User: Which surface does this nanobody cover on the probable thymidylate kinase from a Thermoprotei archaeon?

Target: MSDVKGLLIALEGIDGAGNTTQARLLARWLRRLGLGVVLTKEPTKGAVGRLIRRRLRRKVRDPFLDTLLFAADRAEHVASVIDPALQRGLVVVTDRYVESSIAYQGAEGADMGWVEAVNSFAPRPDLTIVLDIHPSQALARKKGVREGFEDEDFLLRVREILKARACERGYVVVDASKEVTKVHVDVKRAAEGLVKSAFPSIKRR

Starting nanobody: QVQLQESGGGLVQAGGSLRLSCAASGSIDDWLEVTWYRQAPGKQREWVATMDDDGDTDYASSVEGRFTLSRDNAKNTVYLQMNSLKPEDTAVYYCNLLDGSSIYWGQGTQVTVSS

Backbone model:
Amino acid sequence: MSDVKGLLIALEGIDGAGNTTQARLLARWLRRLGLGVVLTKEPTKGAVGRLIRRRLRRKVRDPFLDTLLFAADRAEHVASVIDPALQRGLVVVTDRYVESSIAYQGAEGADMGWVEAVNSFAPRPDLTIVLDIHPSQALARKKGVREGFEDEDFLLRVREILKARACERGYVVVDASKEVTKVHVDVKRAAEGLVKSAFPSIKRR
Amino acid sequence: QVQLQESGGGLVQAGGSLRLSCAASGSIDDWLEVTWYRQAPGKQREWVATMDDDGDTDYASSVEGRFTLSRDNAKNTVYLQMNSLKPEDTAVYYCNLLDGSSIYWGQGTQVTVSS
């Protein structure tokens, strides 16, 4: 097996920021450079991830329990997907990761220091990209009926935590209010230097 | 326990065709992504093709138009149809499969394209 260590790239943002679309576009671009890429997401489709998704659909909220469930899902994700892929020298692009837990559970009222400590087992991304957009615009992008003012207030708190974390930790913030292709250009720009440094023999196309 | 086994490799003349199979043993629910890679001696591993859980496929420019990914969920098998083969396609071909909670790797199958 290869001893070359891979890269972990996390895309973070509020619901409707375009995380899934941008992660897919980034993974496609990286593959077209010739790289091996694993495109993954949290919550996973594993047993714990399915429990989380059921709770979200039923709007069952408990910031303490939510923190533990997301951490458990992440622990399985790291052990079964992320670490094995990194050890094989692949680029892992994850649609949501530790910063989502800190921001969402923090906005629910959890102690953010505790949320961070519970997730200390998780490998640090080589790059975190925060897709920043105002919740009113993010909600307008989502298909279906909006839940109204309460969803926007919560997402404002999540957004502010993500921005504060990005400032503190030096994460890249991308204006996600733009058109999808223009956002993708900014995401590629954020990743390009890191990827070329880590894989200097890749060809540009 | 899921294990992947590649098959279908071998020696073929340039311009010929091969179909690689990646068969999964065991139970796989809700897989997300299947990817083929290849590696020639002394070269870095190269991405070949990917199929996601929506059935969307994407291919490396070097193989686009010549290779086709497909799957048979009833047989837990993914196929890579390789047409118009060139000596440059000579490599060990590996598949991997990402399901909802794990990633699985095959051991590889050799493809050799003679001029």
């Amino acid at each position: 097996m290869s001893d070359v260590k891979g890269l972990l790239i996390a895309l973070e943002g509020i619901d409707g920021a375009g995380n899934t679309t941008q992660a897919r576009l980034l993974a496609r671009w990286l593959r077209r450079l010739g790289l091996g890429v694993v495109l993954t997401k949290e919550p996973t489709k594993g047993a714990v991830g399915r429990l989380i998704r059921r709770r979200l659909r039923r709007k069952v909220r408990d910031p303490f329990l939510d923190t533990l469930l997301f951490a458990a899902d992440r622990a399985e994700h790291v052990a079964s997907v992320i670490d094995p892929a990194l050890q094989r020298g692949l680029v892992v692009v994850t649609d949501r990761y530790v910063e989502s837990s800190i921001a969402y559970q923090g906005a629910e009222g959890a102690d953010m220091g505790w949320v961070e400590a519970v997730n200390s087992f998780a490998p640090r991304p080589d790059l975190t990209i925060v897709l920043d957009i105002h919740p009113s615009q993010a909600l307008a992008r989502k298909k279906g009926v909006r839940e109204g003012f309460e969803d926007e207030d919560f997402l404002l708190r999540v957004r502010e935590i993500l921005k504060a974390r990005a400032c503190e930790r030096g994460y890249v913030v991308v204006d996600a209010s733009k058109e999808v292709t223009k956002v993708h250009v900014d995401v590629k720009r954020a990743a390009e230097g890191l990827v070329k440094s880590a894989f200097p023999s890749i060809k540009r196309r | 326990q899921v294990q992947l086994q590649e098959s279908g490799g071998g020696l073929v003349q340039a311009g010929g065709s091969l179909r690689l199979s990646c068969a999964a043993s065991g139970s796989i629910d809700d897989w997300l992504e299947v990817t083929w890679y290849r590696q020639a001696p002394g070269k870095q591993r190269e991405w070949v093709a990917t199929m996601d859980d929506d059935g969307d496929t994407d291919y490396a420019s070097s193989v686009e138009g010549r290779f086709t990914l497909s799957r048979d969920n009833a047989k837990n098998t993914v196929y890579l149809q390789m047409n118009s083969l060139k000596p440059e396609d000579t490599a060990v071909y590996y598949c991997n499969l990402l399901d909802g909670s794990s990633i699985y790797w095959g051991q590889g199958t050799q493809v050799t394209v003679s001029s």

Expert: It covers the target's basic helix around Arg28, Arg31 and Arg32, a strand and loop running from Val37 to Gly46, and a partly hydrophobic patch around Val81 and Leu90. Numbering is sequential along each chain, without an antibody scheme. The structures are computed, so every binding effect is a prediction, not a measurement.

User: What happens with the binder substitutions leucine 32 to phenylalanine and leucine 98 to tyrosine?

Expert: The variant ranks worse than the start. Binder Leu32 in CDR1 originally rests against target Lys45, and Leu98 in CDR3 against target Val81. The rings may be too bulky, but the variant cannot be placed reliably.

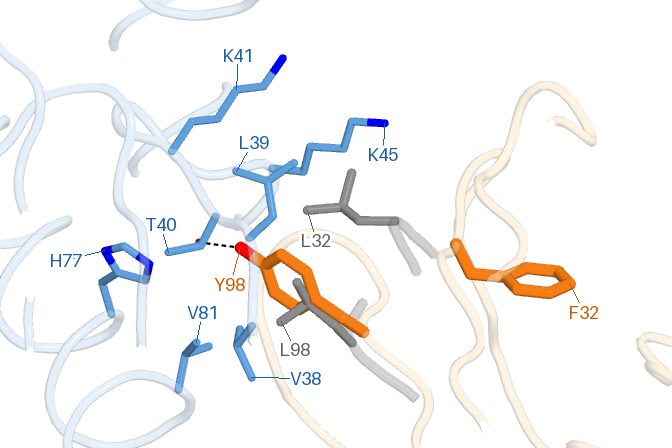
Leucine 32 to phenylalanine and leucine 98 to tyrosine, with old side chains gray, new ones orange, and target residues including Lys45 and Val81 blue. Dashes in these pictures mark polar contacts in a single prediction; the description keeps to bonds found in a majority of the models.

User: And isoleucine 103 to arginine?

Expert: Predicted binding is weaker. In CDR3, Ile103 lies against target Val38 and Val81 and shares a backbone hydrogen bond with target Ser80. The new pose is uncertain, though a charge probably suits those valines poorly.

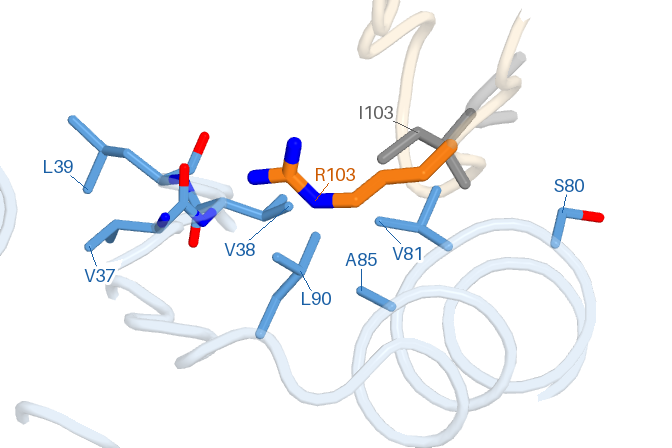
Isoleucine 103 to arginine, overlaid on the earlier pose near target Val38, Ser80 and Val81.

User: What about glycine 55 to aspartate?

Expert: It is inferior by the score. This CDR2 glycine has no steady target contact and the variant has no dependable pose, so contacts do not explain the result.

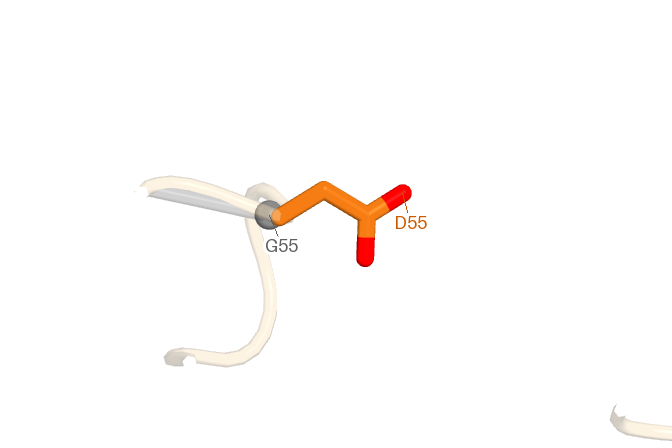
Glycine 55 to aspartate, with no target residue close enough to draw.

User: Threonine 50 to histidine with tyrosine 59 to glutamate?

Expert: The predicted effect is negative, leaving the start as the current lead. In CDR2, Thr50 sits against target Arg31, while Tyr59 grazes target Arg32. The new contacts are unresolved, and either substitution could be responsible.

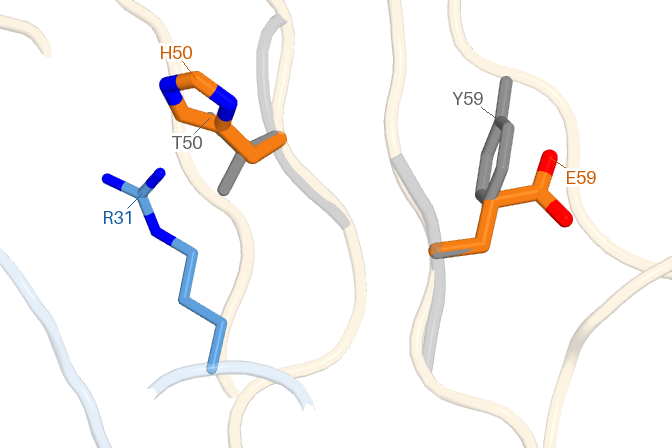
Threonine 50 to histidine and tyrosine 59 to glutamate, overlaid on the earlier pose near target Arg31.

User: How do leucine 32 to arginine and glycine 100 to glutamate fare?

Expert: The ranking is about the same, and neither is kept. Binder residue 32 leaves target Lys45 and only brushes the target strand from Leu39 to Lys41. In CDR3, residue 100 trades a backbone hydrogen bond with that Lys45 for packing against it, perhaps offsetting some losses. Binder Ile103 also loses its packing with target Val38.

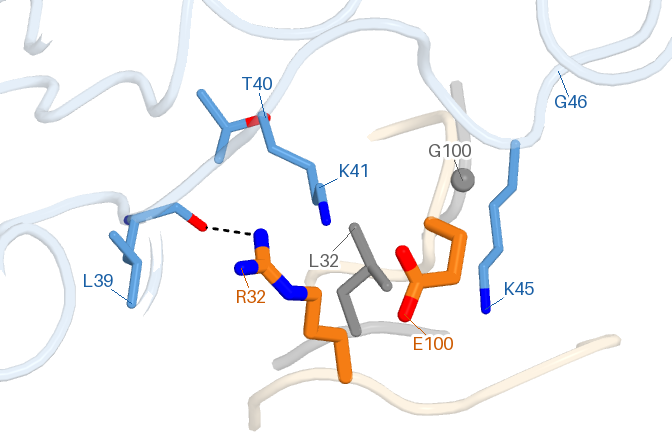
Leucine 32 to arginine and glycine 100 to glutamate near target Leu39, Thr40, Lys41 and Lys45.

User: Leucine 32 to aspartate with serine 101 to alanine?

Expert: Predicted binding is far stronger, and this becomes the current lead. Binder Asp32 keeps the packing against target Lys45 and adds a salt bridge to it. In CDR3, Ala101 makes only glancing contacts, as serine does, now extending to target Thr44 and Lys45, while Leu98 gains packing with target Thr40. The charge pairing is a plausible cause, although neither substitution is tested alone.

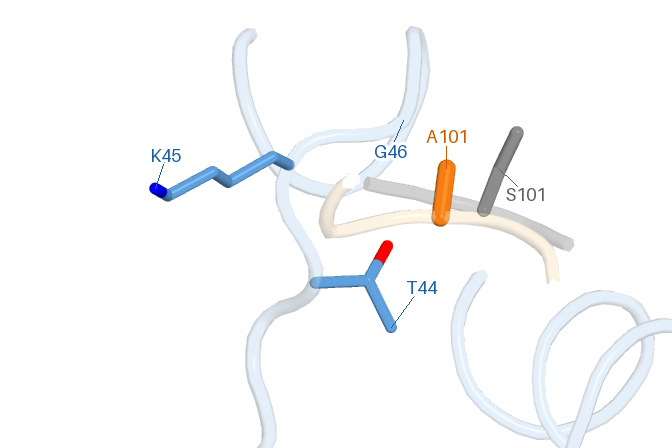
Serine 101 to alanine beside target Thr44, Lys45 and Gly46.

User: What about leucine 98 to proline and serine 102 to glutamate?

Expert: The variant ranks far worse and has no reliable pose. In the current lead's CDR3, Leu98 meets target Thr40 and Val81, and Ser102 skims target Ser80 and Val81. Proline may remove packing and distort the loop, though glutamate could also contribute.

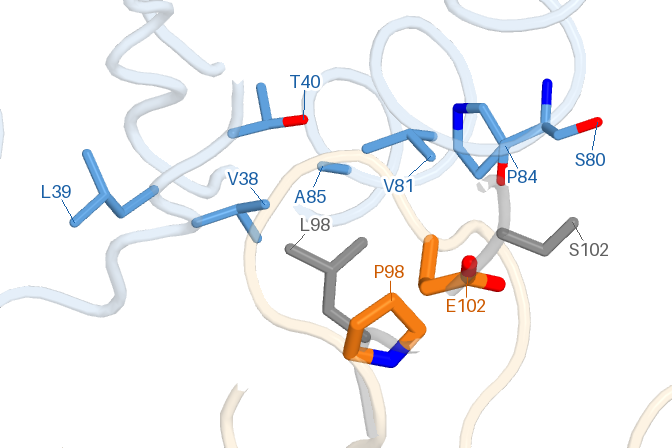
Leucine 98 to proline and serine 102 to glutamate, overlaid on the earlier pose near target Thr40, Ser80 and Val81.

User: And serine 102 to glycine alone?

Expert: It ranks better and is carried forward. Glycine still only skims target Ser80 and Val81, but binder Ile103 gains packing with target Pro84, while binder Leu98 loses it with target Thr40. Glycine's flexibility may let CDR3 settle differently.

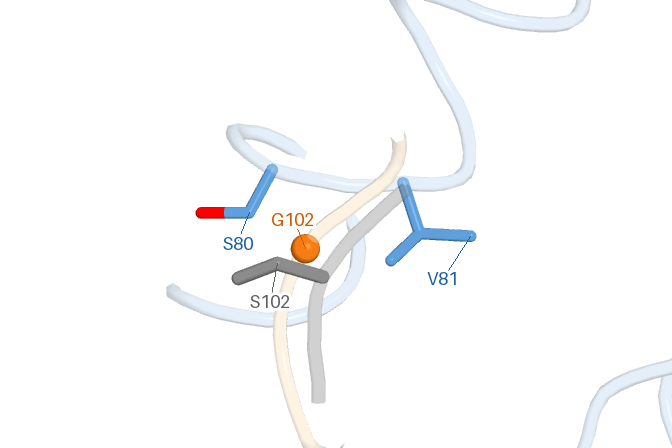
Serine 102 to glycine beside target Ser80 and Val81.

User: Aspartate 32 to phenylalanine with glycine 100 to phenylalanine?

Expert: The modelled interaction gets much weaker. In the current lead, both positions engage target Lys45, Asp32 through packing and a salt bridge, and Gly100 through its backbone. The variant's placement is unclear, but lost charge and crowding are plausible costs.

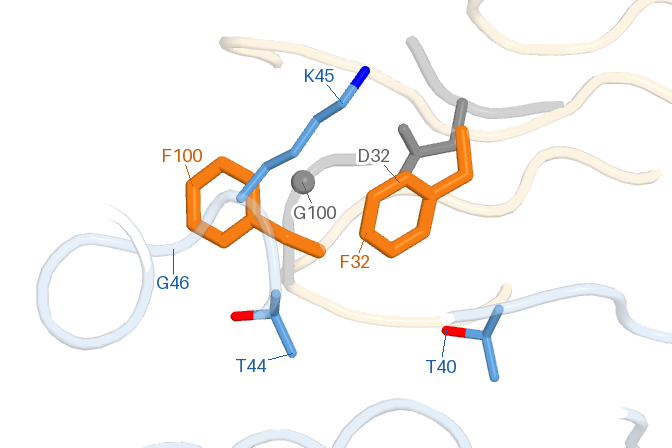
Aspartate 32 to phenylalanine and glycine 100 to phenylalanine near target Thr44, Lys45 and Gly46.

User: How about aspartate 32 to serine and aspartate 58 to tyrosine?

Expert: This is far inferior by the score. It removes the binder charges that pair Asp32 with target Lys45 and CDR2's Asp58 with target Arg28 and Arg32. No trustworthy pose emerges, and either loss could matter.

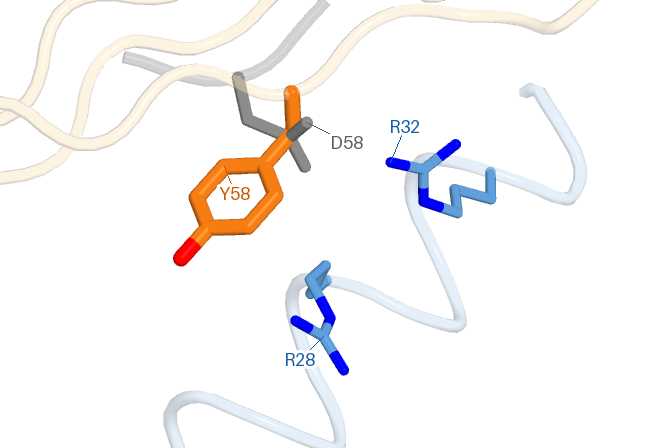
Aspartate 58 to tyrosine beside target Arg28 and Arg32.

User: Threonine 50 to alanine with tyrosine 59 to leucine?

Expert: The predicted effect is strongly negative. Alanine may be too small to replace threonine against target Arg31, and binder Tyr59 may matter beyond its faint contact with target Arg32. The new geometry is uncertain, and these positions again change together.

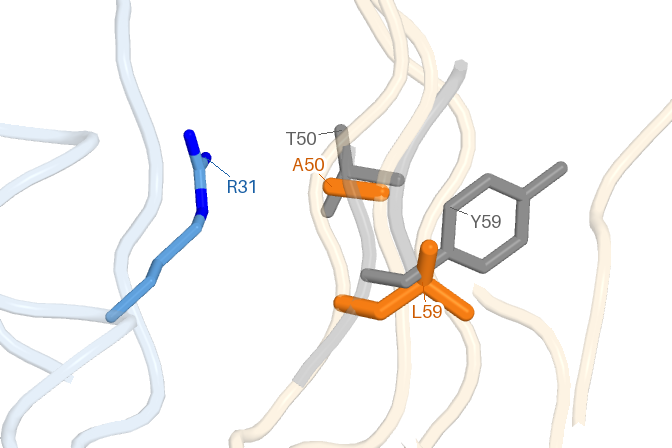
Threonine 50 to alanine and tyrosine 59 to leucine near target Arg31.

User: What do aspartate 99 to leucine and isoleucine 103 to leucine do?

Expert: The modelled interaction gets stronger, so both join the current lead. Binder Leu103 retains target Val38, Val81 and the backbone bond to Ser80, while exchanging target Pro84 for Ala85. Binder Leu98 regains target Thr40, and binder Ala101 now rests against target Glu76. CDR3 may fit more snugly, and its residue 99 could contribute indirectly despite having no steady contact in either form.

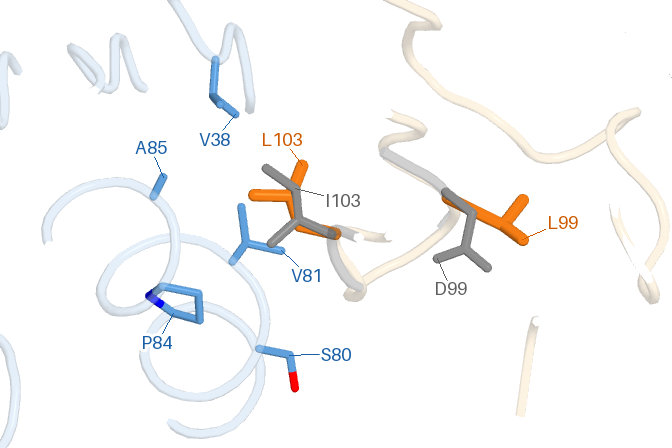
Aspartate 99 to leucine and isoleucine 103 to leucine, with target Val38, Val81, Pro84 and Ala85.

User: And leucine 98 to isoleucine with leucine 103 to valine?

Expert: Predicted binding is far weaker. The two leucines together cover target Val38, Thr40, Val81 and Ala85, whereas the variant has no well-defined placement. Both replacements are hydrophobic but branch nearer the backbone, suggesting that shape or reach matters at one or both positions.

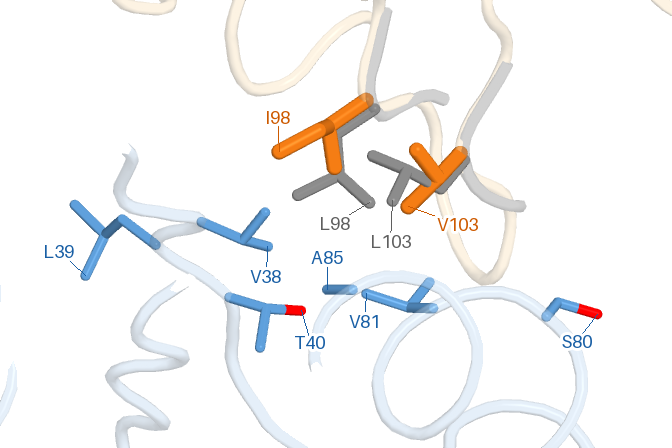
Leucine 98 to isoleucine and leucine 103 to valine near target Val38, Thr40, Val81 and Ala85.

User: Valine 34 to leucine with aspartate 53 to glutamate?

Expert: The variant is superior by the score and becomes the current lead. In CDR2, Asp53 forms salt bridges with target Arg24 and Lys45. Glutamate keeps both and adds target Lys41, probably through its longer reach. CDR1's residue 34 has no stable target contact before or after, but may share the credit.

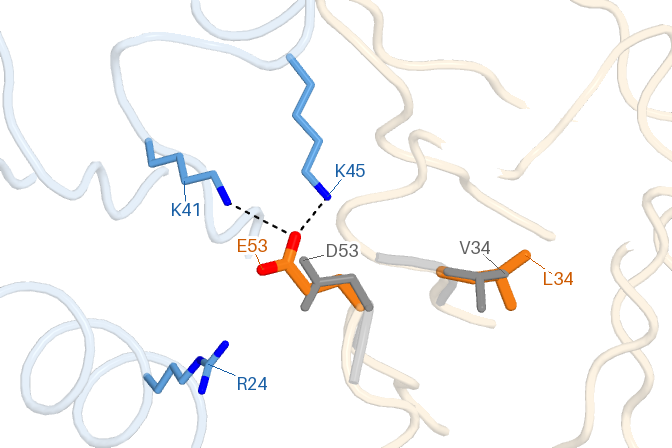
Valine 34 to leucine and aspartate 53 to glutamate, with target Arg24, Lys41 and Lys45.

User: What about glutamate 53 to arginine and glycine 100 to valine?

Expert: That ranks far worse, with no dependable pose. Arginine likely meets repulsion where glutamate pairs with target Arg24, Lys41 and Lys45. Binder Gly100 by now only grazes the target loop from Thr44 to Gly46, and valine's effect there cannot be separated.

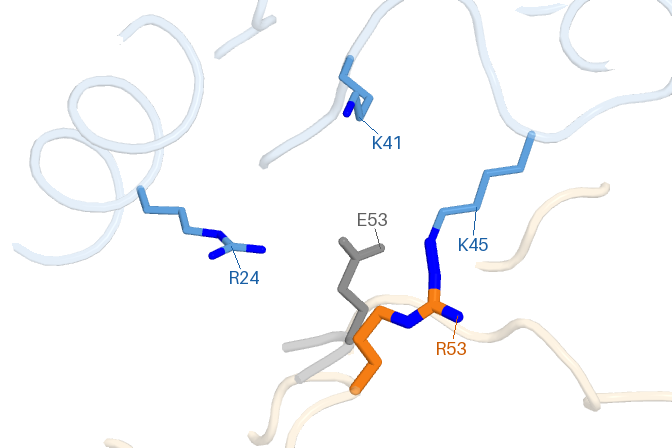
Glutamate 53 to arginine near target Arg24, Lys41 and Lys45.

User: Aspartate 32 to glycine with glutamate 53 to tyrosine?

Expert: The modelled interaction gets far weaker. Both binder positions lose their salt bridges: Gly32 has no lasting contact, and Tyr53 simply leans on target Lys45. Binder Tyr37 trades packing with target Leu90 for a hydrogen bond to the backbone of target Val37. Binder Trp47 gains packing with target Arg32, and binder Asp52 a salt bridge with target Arg24, but these apparently cannot compensate.

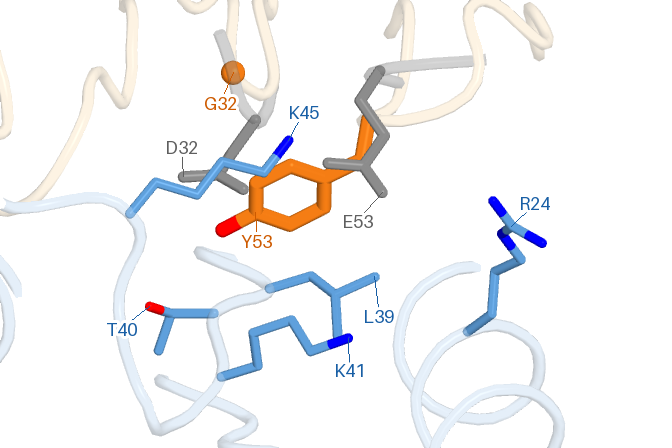
Aspartate 32 to glycine and glutamate 53 to tyrosine near target Arg24, Lys41 and Lys45.

User: And tryptophan 31 to methionine with glycine 55 to aspartate?

Expert: The predicted effect is positive, and both are kept. In CDR1, residue 31 retains its backbone hydrogen bond to target Lys45, and binder Asp30 gains one. Binder residue 55 still lacks a steady contact. Since aspartate there ranks worse alone in the starting design, the gain may reflect methionine or the changed background.

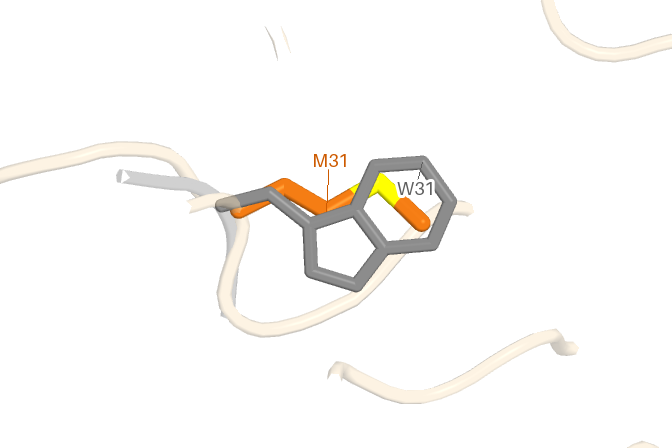
Tryptophan 31 to methionine, with no target residue close enough to draw.

User: Which design ranks best overall?

Expert: That latest variant, whose predicted binding is far stronger than the start's.

Final nanobody: QVQLQESGGGLVQAGGSLRLSCAASGSIDDMDELTWYRQAPGKQREWVATMDEDDDTDYASSVEGRFTLSRDNAKNTVYLQMNSLKPEDTAVYYCNLLLGAGLYWGQGTQVTVSS

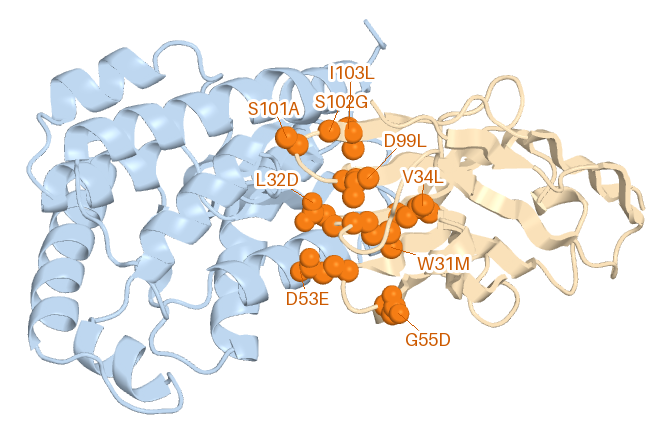
The final complex, with the target pale blue, the binder pale orange, and side chains that differ from the start as orange spheres.

User: What does this target want from a binder?

Expert: The predictions favor acidic side chains facing its basic surface. Binder Asp32 and Glu53 pair with target Lys41 and Lys45, and the backbones of binder Asp30 and Met31 also hold Lys45. Target Arg24 pairs with binder Glu53 and Asp54, target Arg31 with binder Glu33, target Arg28 with binder Asp58, and target Arg32 with binder Asp58 and Glu64.

They also favor leucines at binder positions 98 and 103 against the patch around target Val81, with small residues at 100 to 102 between them. The framework's aromatic Tyr37 and Trp105 cover target Leu90, while binder Trp47 and Thr50 rest against target Arg31.

The predictions argue against arginine at binder position 103. Less firmly, because these substitutions come in pairs, they disfavor removing the acids at 32, 53 or 58, replacing Leu98 or the Thr50 and Tyr59 pair, shortening 103 to valine, and putting a bulky hydrophobic side chain at 100.